Client: The target is a cyanobacterial TusA family sulfurtransferase: MENKPVATLDVRQTKCPLNFVQTRLALEKIAVGQVLEVWVDPASQSVMNIPSSLRVEGQAVIYEELDEAMPGGHALKLGVRRLK

The starting nanobody, numbered sequentially, is: QVQLVESGGGVVQPGRSLRLSCAASGSISNIKQIGWYRQAPGKQRELVASIWLRSGKIWYADSVKGRFTISRDNSKNTMYLQMNSLKPEDTAVYYCYAFSRVYIGGIPTGIVPYWGQGTQVTVSS

Predicted complex (target, then binder):
């Protein structure tokens, strides 16, 4: 199964819990087994909360990458595989 | 276990300059990026400038490009924001921030953010 994301969601400007709600909605739009890439603000508490909440709901976080070239100065890229 | 302490805020007239400082202490070896956010009353906070510590890569928001300069002094673990040609729209609380990578058994497992208490910058005629 390819780890390439089929969709990207940017929640760097969105506060909890709306950022997590948006992530769940975006996951519902992709097929089980596919990957959503979520961009989270690494300076926000969401950087700790979103991965843990996704795991509690039974999804897989398959990568967490920092990329210095990201537009907007920084992002943590989360790879989320939809499992259910 | 990272402490960030800002200083240098104040009240100035438009067109003048201020220099902000951010001193870092504690477990600073795993910090990946340090920089500045600002938040004006009634607005969402915005990233102003940042520096990636390993590469030295610097980023500025479009609203401050050419007017603000971020720099650091590694011997003092201090970062600076030189703010020139200040405008009333630069009025905000300025926050120093950092984030670090967490390692468990040498494996990267997460990101932890840190913030200072903020310093007020007011630009008024």
């Amino acid at each position: 199964m390819e780890n390439k994301p089929v969709a990207t969601l940017d929640v760097r400007q969105t506060k909890c819990p709306l950022n997590f709600v948006q992530t769940r909605l975006a996951l519902e739009k992709i097929a089980v087994g596919q990957v959503l890439e979520v961009w989270v603000d690494p300076a926000s508490q969401s950087v700790m909360n979103i991965p843990s909440s996704l795991r509690v709901e039974g999804q897989a976080v398959i990568y967490e990458e920092l990329d210095e070239a990201m537009p907007g100065g920084h992002a943590l890229k989360l790879g989320v595989r939809r499992l259910k | 276990q990272v402490q960030l302490v800002e200083s240098g805020g104040g009240v100035v007239q438009p067109g003048r300059s201020l220099r902000l400082s951010c001193a870092a202490s504690g477990s600073i070896s795993n910090i990946k990026q340090i920089g500045w956010y600002r938040q004006a009353p009634g607005k969402q906070r915005e990233l102003v400038a940042s520096i990636w510590l390993r590469s030295g890569k610097i980023w500025y928001a479009d609203s401050v490009k050419g007017r603000f300069t971020i720099s650091r002094d590694n011997s003092k673990n201090t970062m600076y924001l030189q703010m020139n040609s200040l405008k009333p729209e630069d009025t905000a609380v300025y926050y120093c921030y950092a984030f670090s990578r967490v390692y468990i058994g040498g494996i990267p497992t997460g990101i932890v953010p840190y913030w200072g208490q903020g310093t007020q910058v007011t630009v008024s005629s």

Consultant: All structures and binding changes here are computed, and none is confirmed by measurement.

Client: The first step combines S50Y, R101Q and P113S. In the binder, S50 in CDR2 grazes target G73. In CDR3, R101 hydrogen-bonds to the target's E64 backbone, and P113 rests against target A43, V47 and M48. Does the variant show enhanced affinity?

Consultant: Yes, predicted affinity is enhanced, and this becomes the parent. Y50 meets target H74, Q101 bonds to the backbone of both E64 and L66, and S113 has no lasting contact. Binder P108 gains a backbone bond with target E64, while binder Y37 loses its bond to target D41. Better pairing with the target's strand may explain the gain, but no single mutation can take credit.

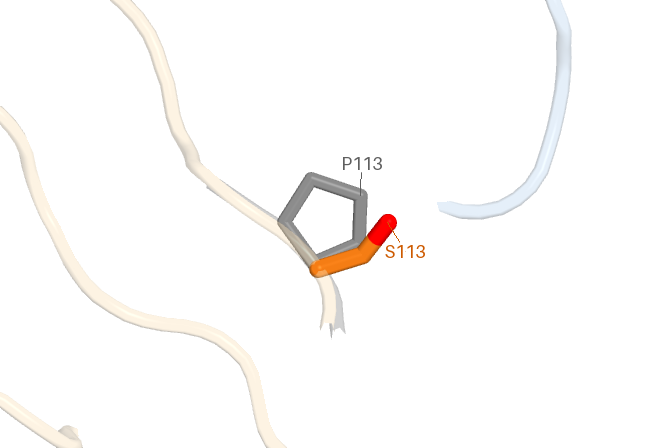
P113S, with the old binder overlaid on the new pose, the old side chain gray and the new orange; target residues, blue elsewhere, are too distant to appear. Here and below, any dashes link polar atoms that lie close in one sampled model; some don't hold up in repeat predictions, and the text doesn't count them.

Client: P108 in CDR3 makes that backbone bond and lies against target E65. Is P108L worth it?

Consultant: Probably not; binding is predicted to fall sharply. No reliable pose emerges. Proline's rigidity may hold the loop in shape for strand pairing.

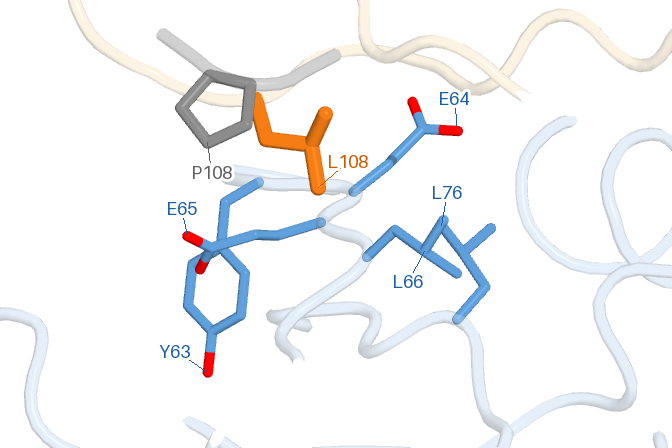
P108L overlaid on the parent's pose, near target Y63, E64 and E65.

Client: K57 in CDR2 only brushes target E68. Explain what K57L does to binding.

Consultant: It greatly impairs predicted binding. Leucine also brushes E68, but the pose shifts. A positive charge probably suits this acidic neighbor even without close contact.

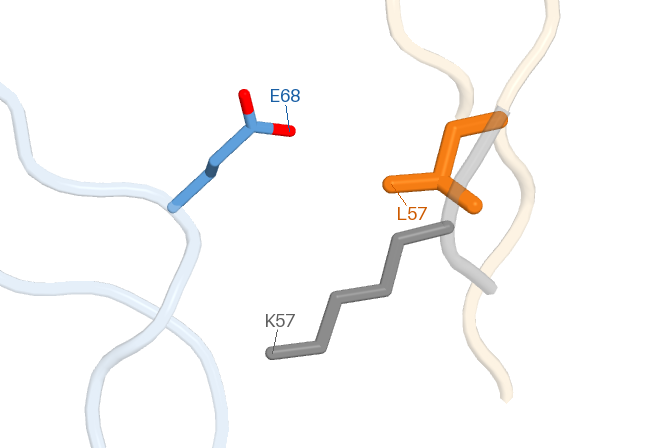
K57L beside target E68.

Client: F99 in CDR3 sits against target P42, A43, L66 and H74. Would F99L be an affinity-maturing change?

Consultant: No, it severely erodes predicted affinity. Leucine keeps only L66, and binder T109 loses its backbone bond with target E64. The broad phenyl ring seems to span a patch that leucine cannot.

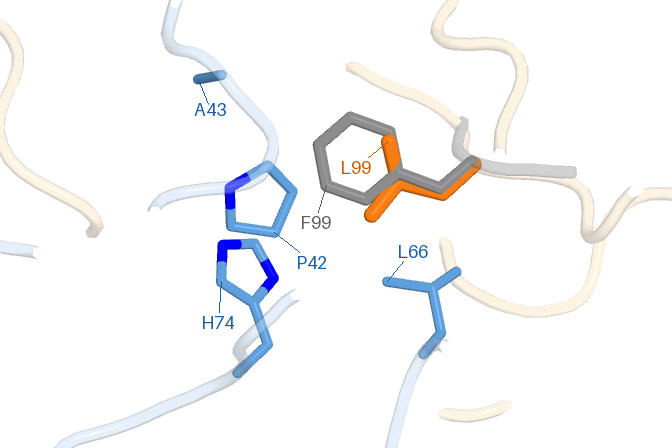
F99L among target P42, A43, L66 and H74.

Client: Y97, at the base of CDR3, leans on target H74. Does Y97Q enhance affinity over the parent?

Consultant: No, predicted affinity is much diminished. The binder finds no dependable placement, perhaps because flexible glutamine cannot supply tyrosine's firm, flat surface.

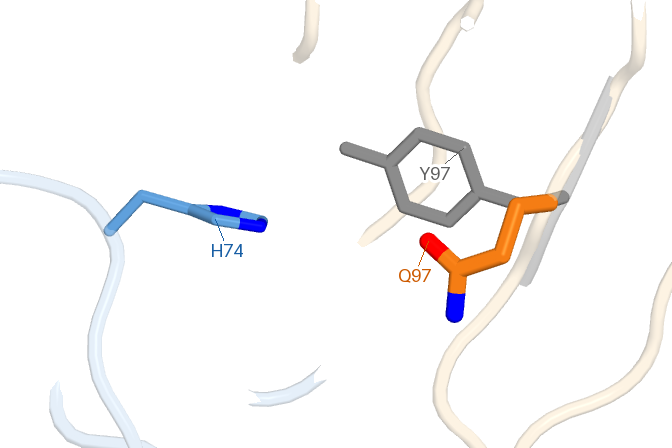
Y97Q overlaid on the parent's pose, near target H74.

Client: K32 in CDR1 bonds to the target's L66 backbone, while P108 and G110 in CDR3 pair with its E64 backbone. Are K32H, P108A and G110S worth making together?

Consultant: Probably not; a large loss of binding is expected. The complex is left uncertain. Each mutation alters a residue holding the same target strand, so blame cannot be assigned.

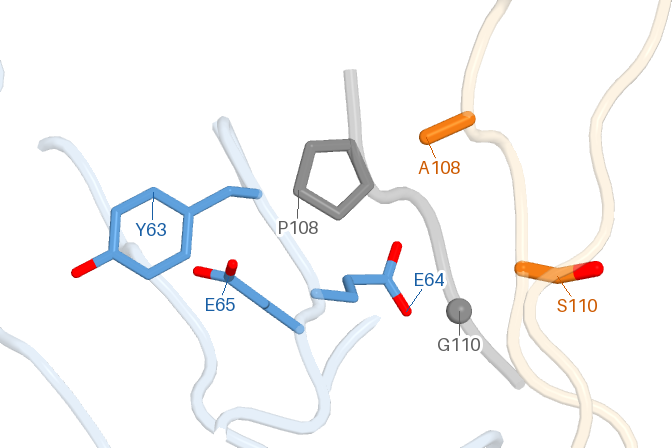
P108A and G110S overlaid on the parent's pose, along target Y63, E64 and E65.

Client: S55 in CDR2 hydrogen-bonds to target E68. What does S55L do?

Consultant: It strongly impairs modelled binding. The pose moves and leucine meets target Q13, while binder Y37 loses its bond to H74 and binder F99 leaves L66. A bulky, nonpolar group probably fits poorly beside the carboxylate.

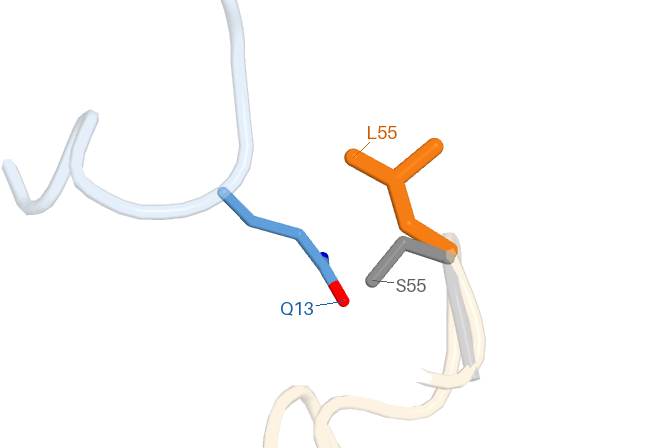
S55L near target Q13, with the old binder overlaid on the new pose.

Client: Y50 touches target H74, R54 in CDR2 has no lasting contact, and F99 covers the patch around target P42 and L66. Would Y50S, R54S and F99R together mature affinity?

Consultant: No, predicted affinity erodes heavily. No convincing pose remains. Putting arginine's charge on a largely nonpolar patch is a plausible cause, though this step does not isolate it.

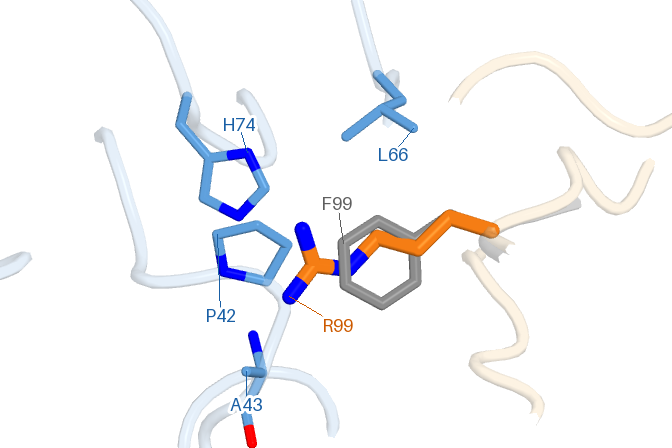
F99R overlaid on the parent's pose, among target P42, A43, L66 and H74.

Client: K32 bonds to the target's L66 backbone. Does K32Y improve on the parent?

Consultant: No, computed affinity is far lower. The binder adopts another pose, with tyrosine touching and hydrogen-bonding to target D10. Lysine's slender reach may help anchor the original arrangement.

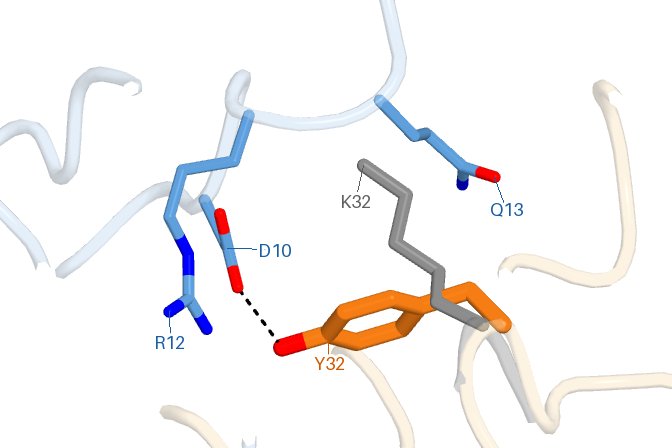
K32Y near target D10, R12 and Q13, with the old binder overlaid on the new pose.

Client: S55 bonds to target E68, and Y97 and F99 both meet target H74. Is combining S55K, Y97R and F99Y worthwhile?

Consultant: Probably not; predicted binding drops steeply. The placement is unreliable. Lysine might suit E68, but added charge and a hydroxyl may disturb the packing around H74. Their effects cannot be separated.

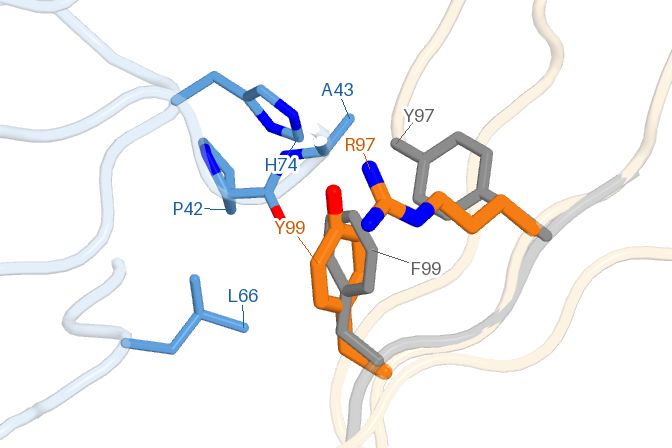
F99Y and Y97R overlaid on the parent's pose, near target P42, A43, L66 and H74.

Client: Back to Y97 and its contact with target H74. Explain what Y97W does.

Consultant: It badly impairs predicted binding. No credible pose forms. Since glutamine also fares poorly, the position seems to need tyrosine's particular size and shape, beyond mere aromaticity.

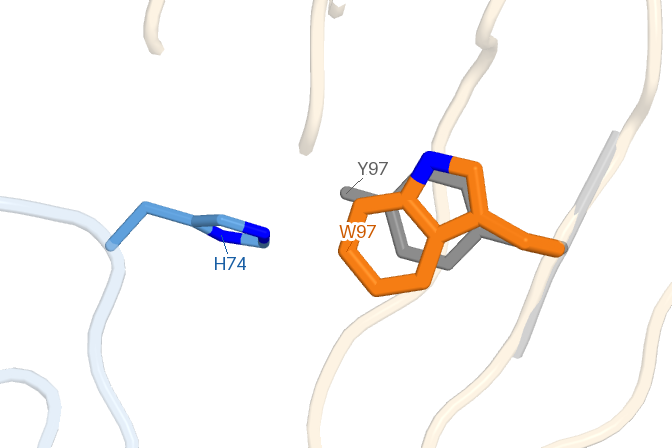
Y97W overlaid on the parent's pose, near target H74.

Client: R54 has no steady partner, Y97 meets target H74, and G110 pairs with target E64. Would R54K, Y97D and G110K be affinity-maturing?

Consultant: No, they are predicted to erode affinity greatly. The pose is unresolved. R54K is conservative, so the new charges at 97 and 110 are likelier suspects.

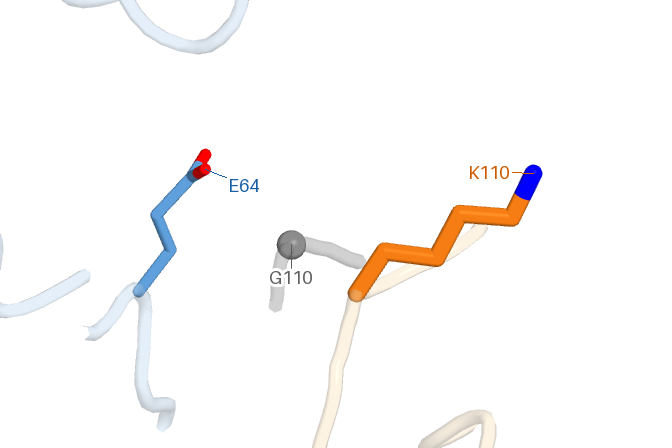
G110K overlaid on the parent's pose, near target E64.

Client: Next come R54F, Y97Q and Q101K. R54 is free, Y97 touches target H74, and Q101 bonds to the target backbone at E64 and L66. Is affinity enhanced?

Consultant: No, it is much diminished in the prediction. No trustworthy complex appears. Y97Q does that alone, so we learn little about the other mutations.

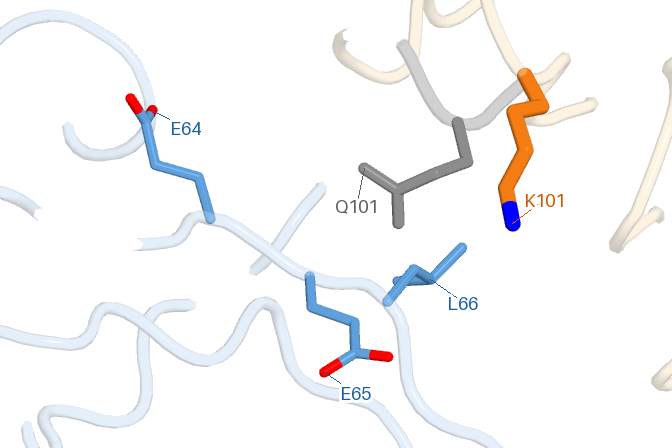
Q101K overlaid on the parent's pose, near target E64, E65 and L66.

Client: F99 contacts target P42, A43, L66 and H74. Is F99I worth it?

Consultant: Probably not; expect far weaker binding. The binder has no settled placement. As with leucine, hydrophobicity without the flat ring appears insufficient.

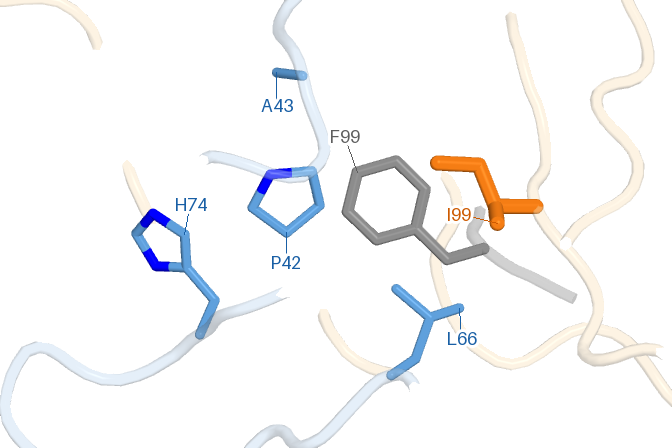
F99I with target P42, A43, L66 and H74.

Client: G110 pairs backbone to backbone with target E64. What does G110S do alone?

Consultant: It markedly impairs predicted binding. The binder sits differently, with serine grazing target T8. Glycine may let the loop take a shape that is less comfortable with a side chain.

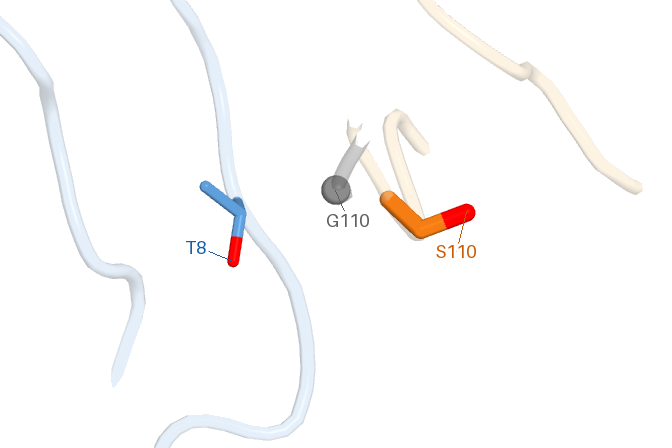
G110S near target T8, with the old binder overlaid on the new pose.

Client: Would G110S mature affinity alongside R54S and Y97G, replacing the unpartnered arginine and the ring against target H74?

Consultant: No, computed affinity erodes sharply. In a shifted pose, S54 bonds to target E68 and S110 keeps the E64 backbone bond, so serine can still pair there. But G97 has no steady contact, and binder Q33 and Y37 lose their bonds to H74. Removing the ring may unsettle that cluster, although the cause is not isolated.

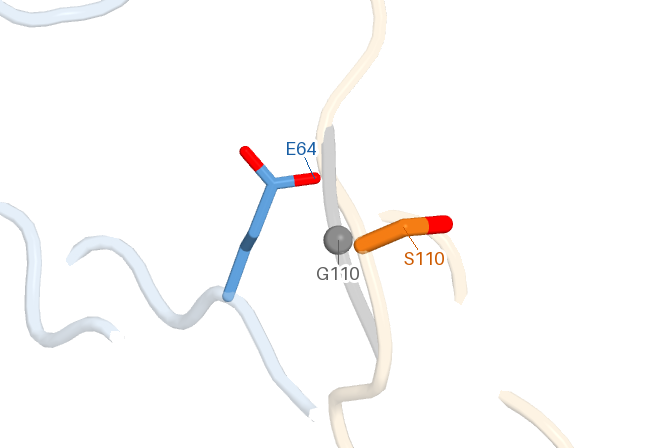
G110S beside target E64, with the old binder overlaid on the new pose.

Client: Y50 lies against target H74. Does Y50S alone enhance affinity over the parent?

Consultant: Yes, predicted affinity is greatly enhanced, and this becomes the parent. Serine makes no lasting contact, yet binder Q33 settles against H74, K32 against target L66, and Y37 regains its bond to target D41. Binder S55 loses its bond to E68. Tyrosine was probably crowding its neighbors, which suggests the first step's gain came from the CDR3 mutations.

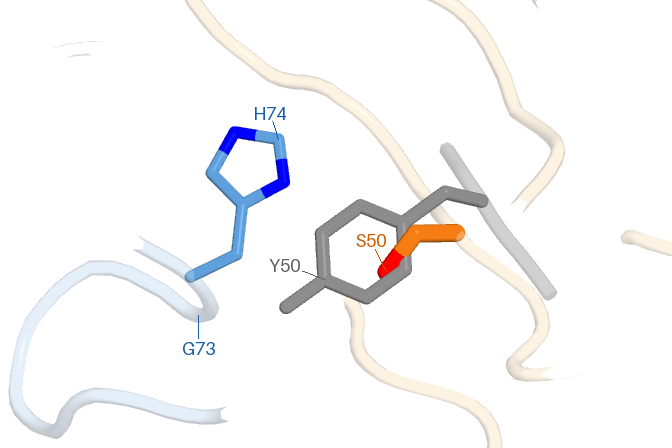
Y50S near target G73 and H74.

Client: Now K57 forms a salt bridge with target E68, Y97 just grazes target H74, and F99 contacts target P42, L66 and H74. Are K57R, Y97R and F99N worth it?

Consultant: Probably not; a large fall in binding is predicted. The pose becomes uncertain. Arginine preserves the charge at 57, so losing both aromatic rings is the likelier cause.

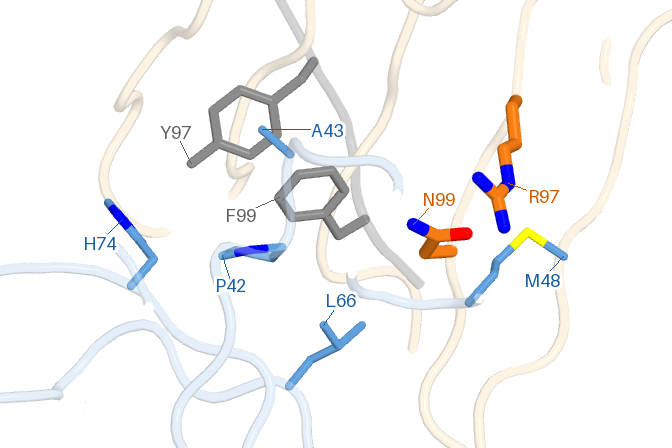
F99N and Y97R near target P42, A43, M48, L66 and H74.

Client: W59 in CDR2 covers target M70, G72 and G73, Q101 bonds to the target's strand, and I111 in CDR3 touches target P42. Explain what W59N, Q101R and I111V do.

Consultant: They severely impair predicted binding. No reliable complex remains. Smaller residues at 59 and 111 probably give up nonpolar contact, and arginine may lose the L66 backbone bond, but their shares are unknown.

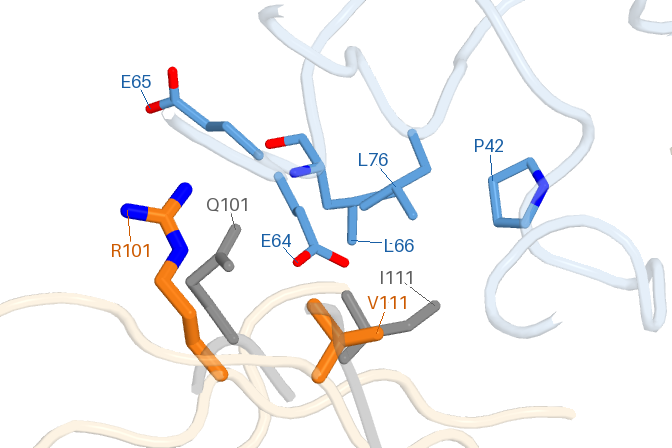
I111V and Q101R overlaid on the parent's pose, near target P42, E64, E65, L66 and L76.

Client: Which design is best overall?

Consultant: The Y50S variant, which differs from the start only by R101Q and P113S. It is predicted to bind far better, with a confidently modelled interface.

Its sequence is: QVQLVESGGGVVQPGRSLRLSCAASGSISNIKQIGWYRQAPGKQRELVASIWLRSGKIWYADSVKGRFTISRDNSKNTMYLQMNSLKPEDTAVYYCYAFSQVYIGGIPTGIVSYWGQGTQVTVSS

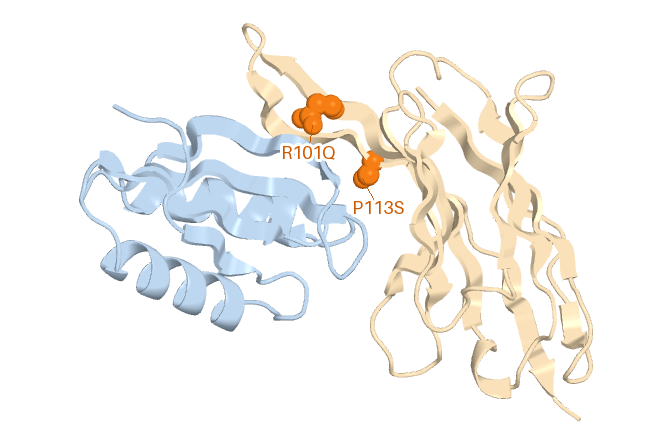
The final complex, with the target pale blue, the binder pale orange, and side chains that differ from the start as orange spheres.

Client: What does this target want from a binder?

Consultant: The predictions favor a CDR3 that pairs with the target's strand at E64, with proline at 108 and glycine at 110. Binder K32 and Q101 add backbone bonds along that strand, although Q101's benefit is never separated from that of S113.

They favor phenylalanine at 99 over target P42, L66 and H74, and tyrosine at 97, whose slight contact does not explain its importance. Binder Q33 and Y37 hydrogen-bond to H74, apparently best with a small serine at 50. Near target E68, they favor lysine at 57 and a small polar residue at 55, with binder W52 and W59 covering the stretch from L66 to H74.

They disfavor bulk at 50, leucine at 55 or 57, tyrosine at 32, and every replacement tried at 97, 99, 108 and 110.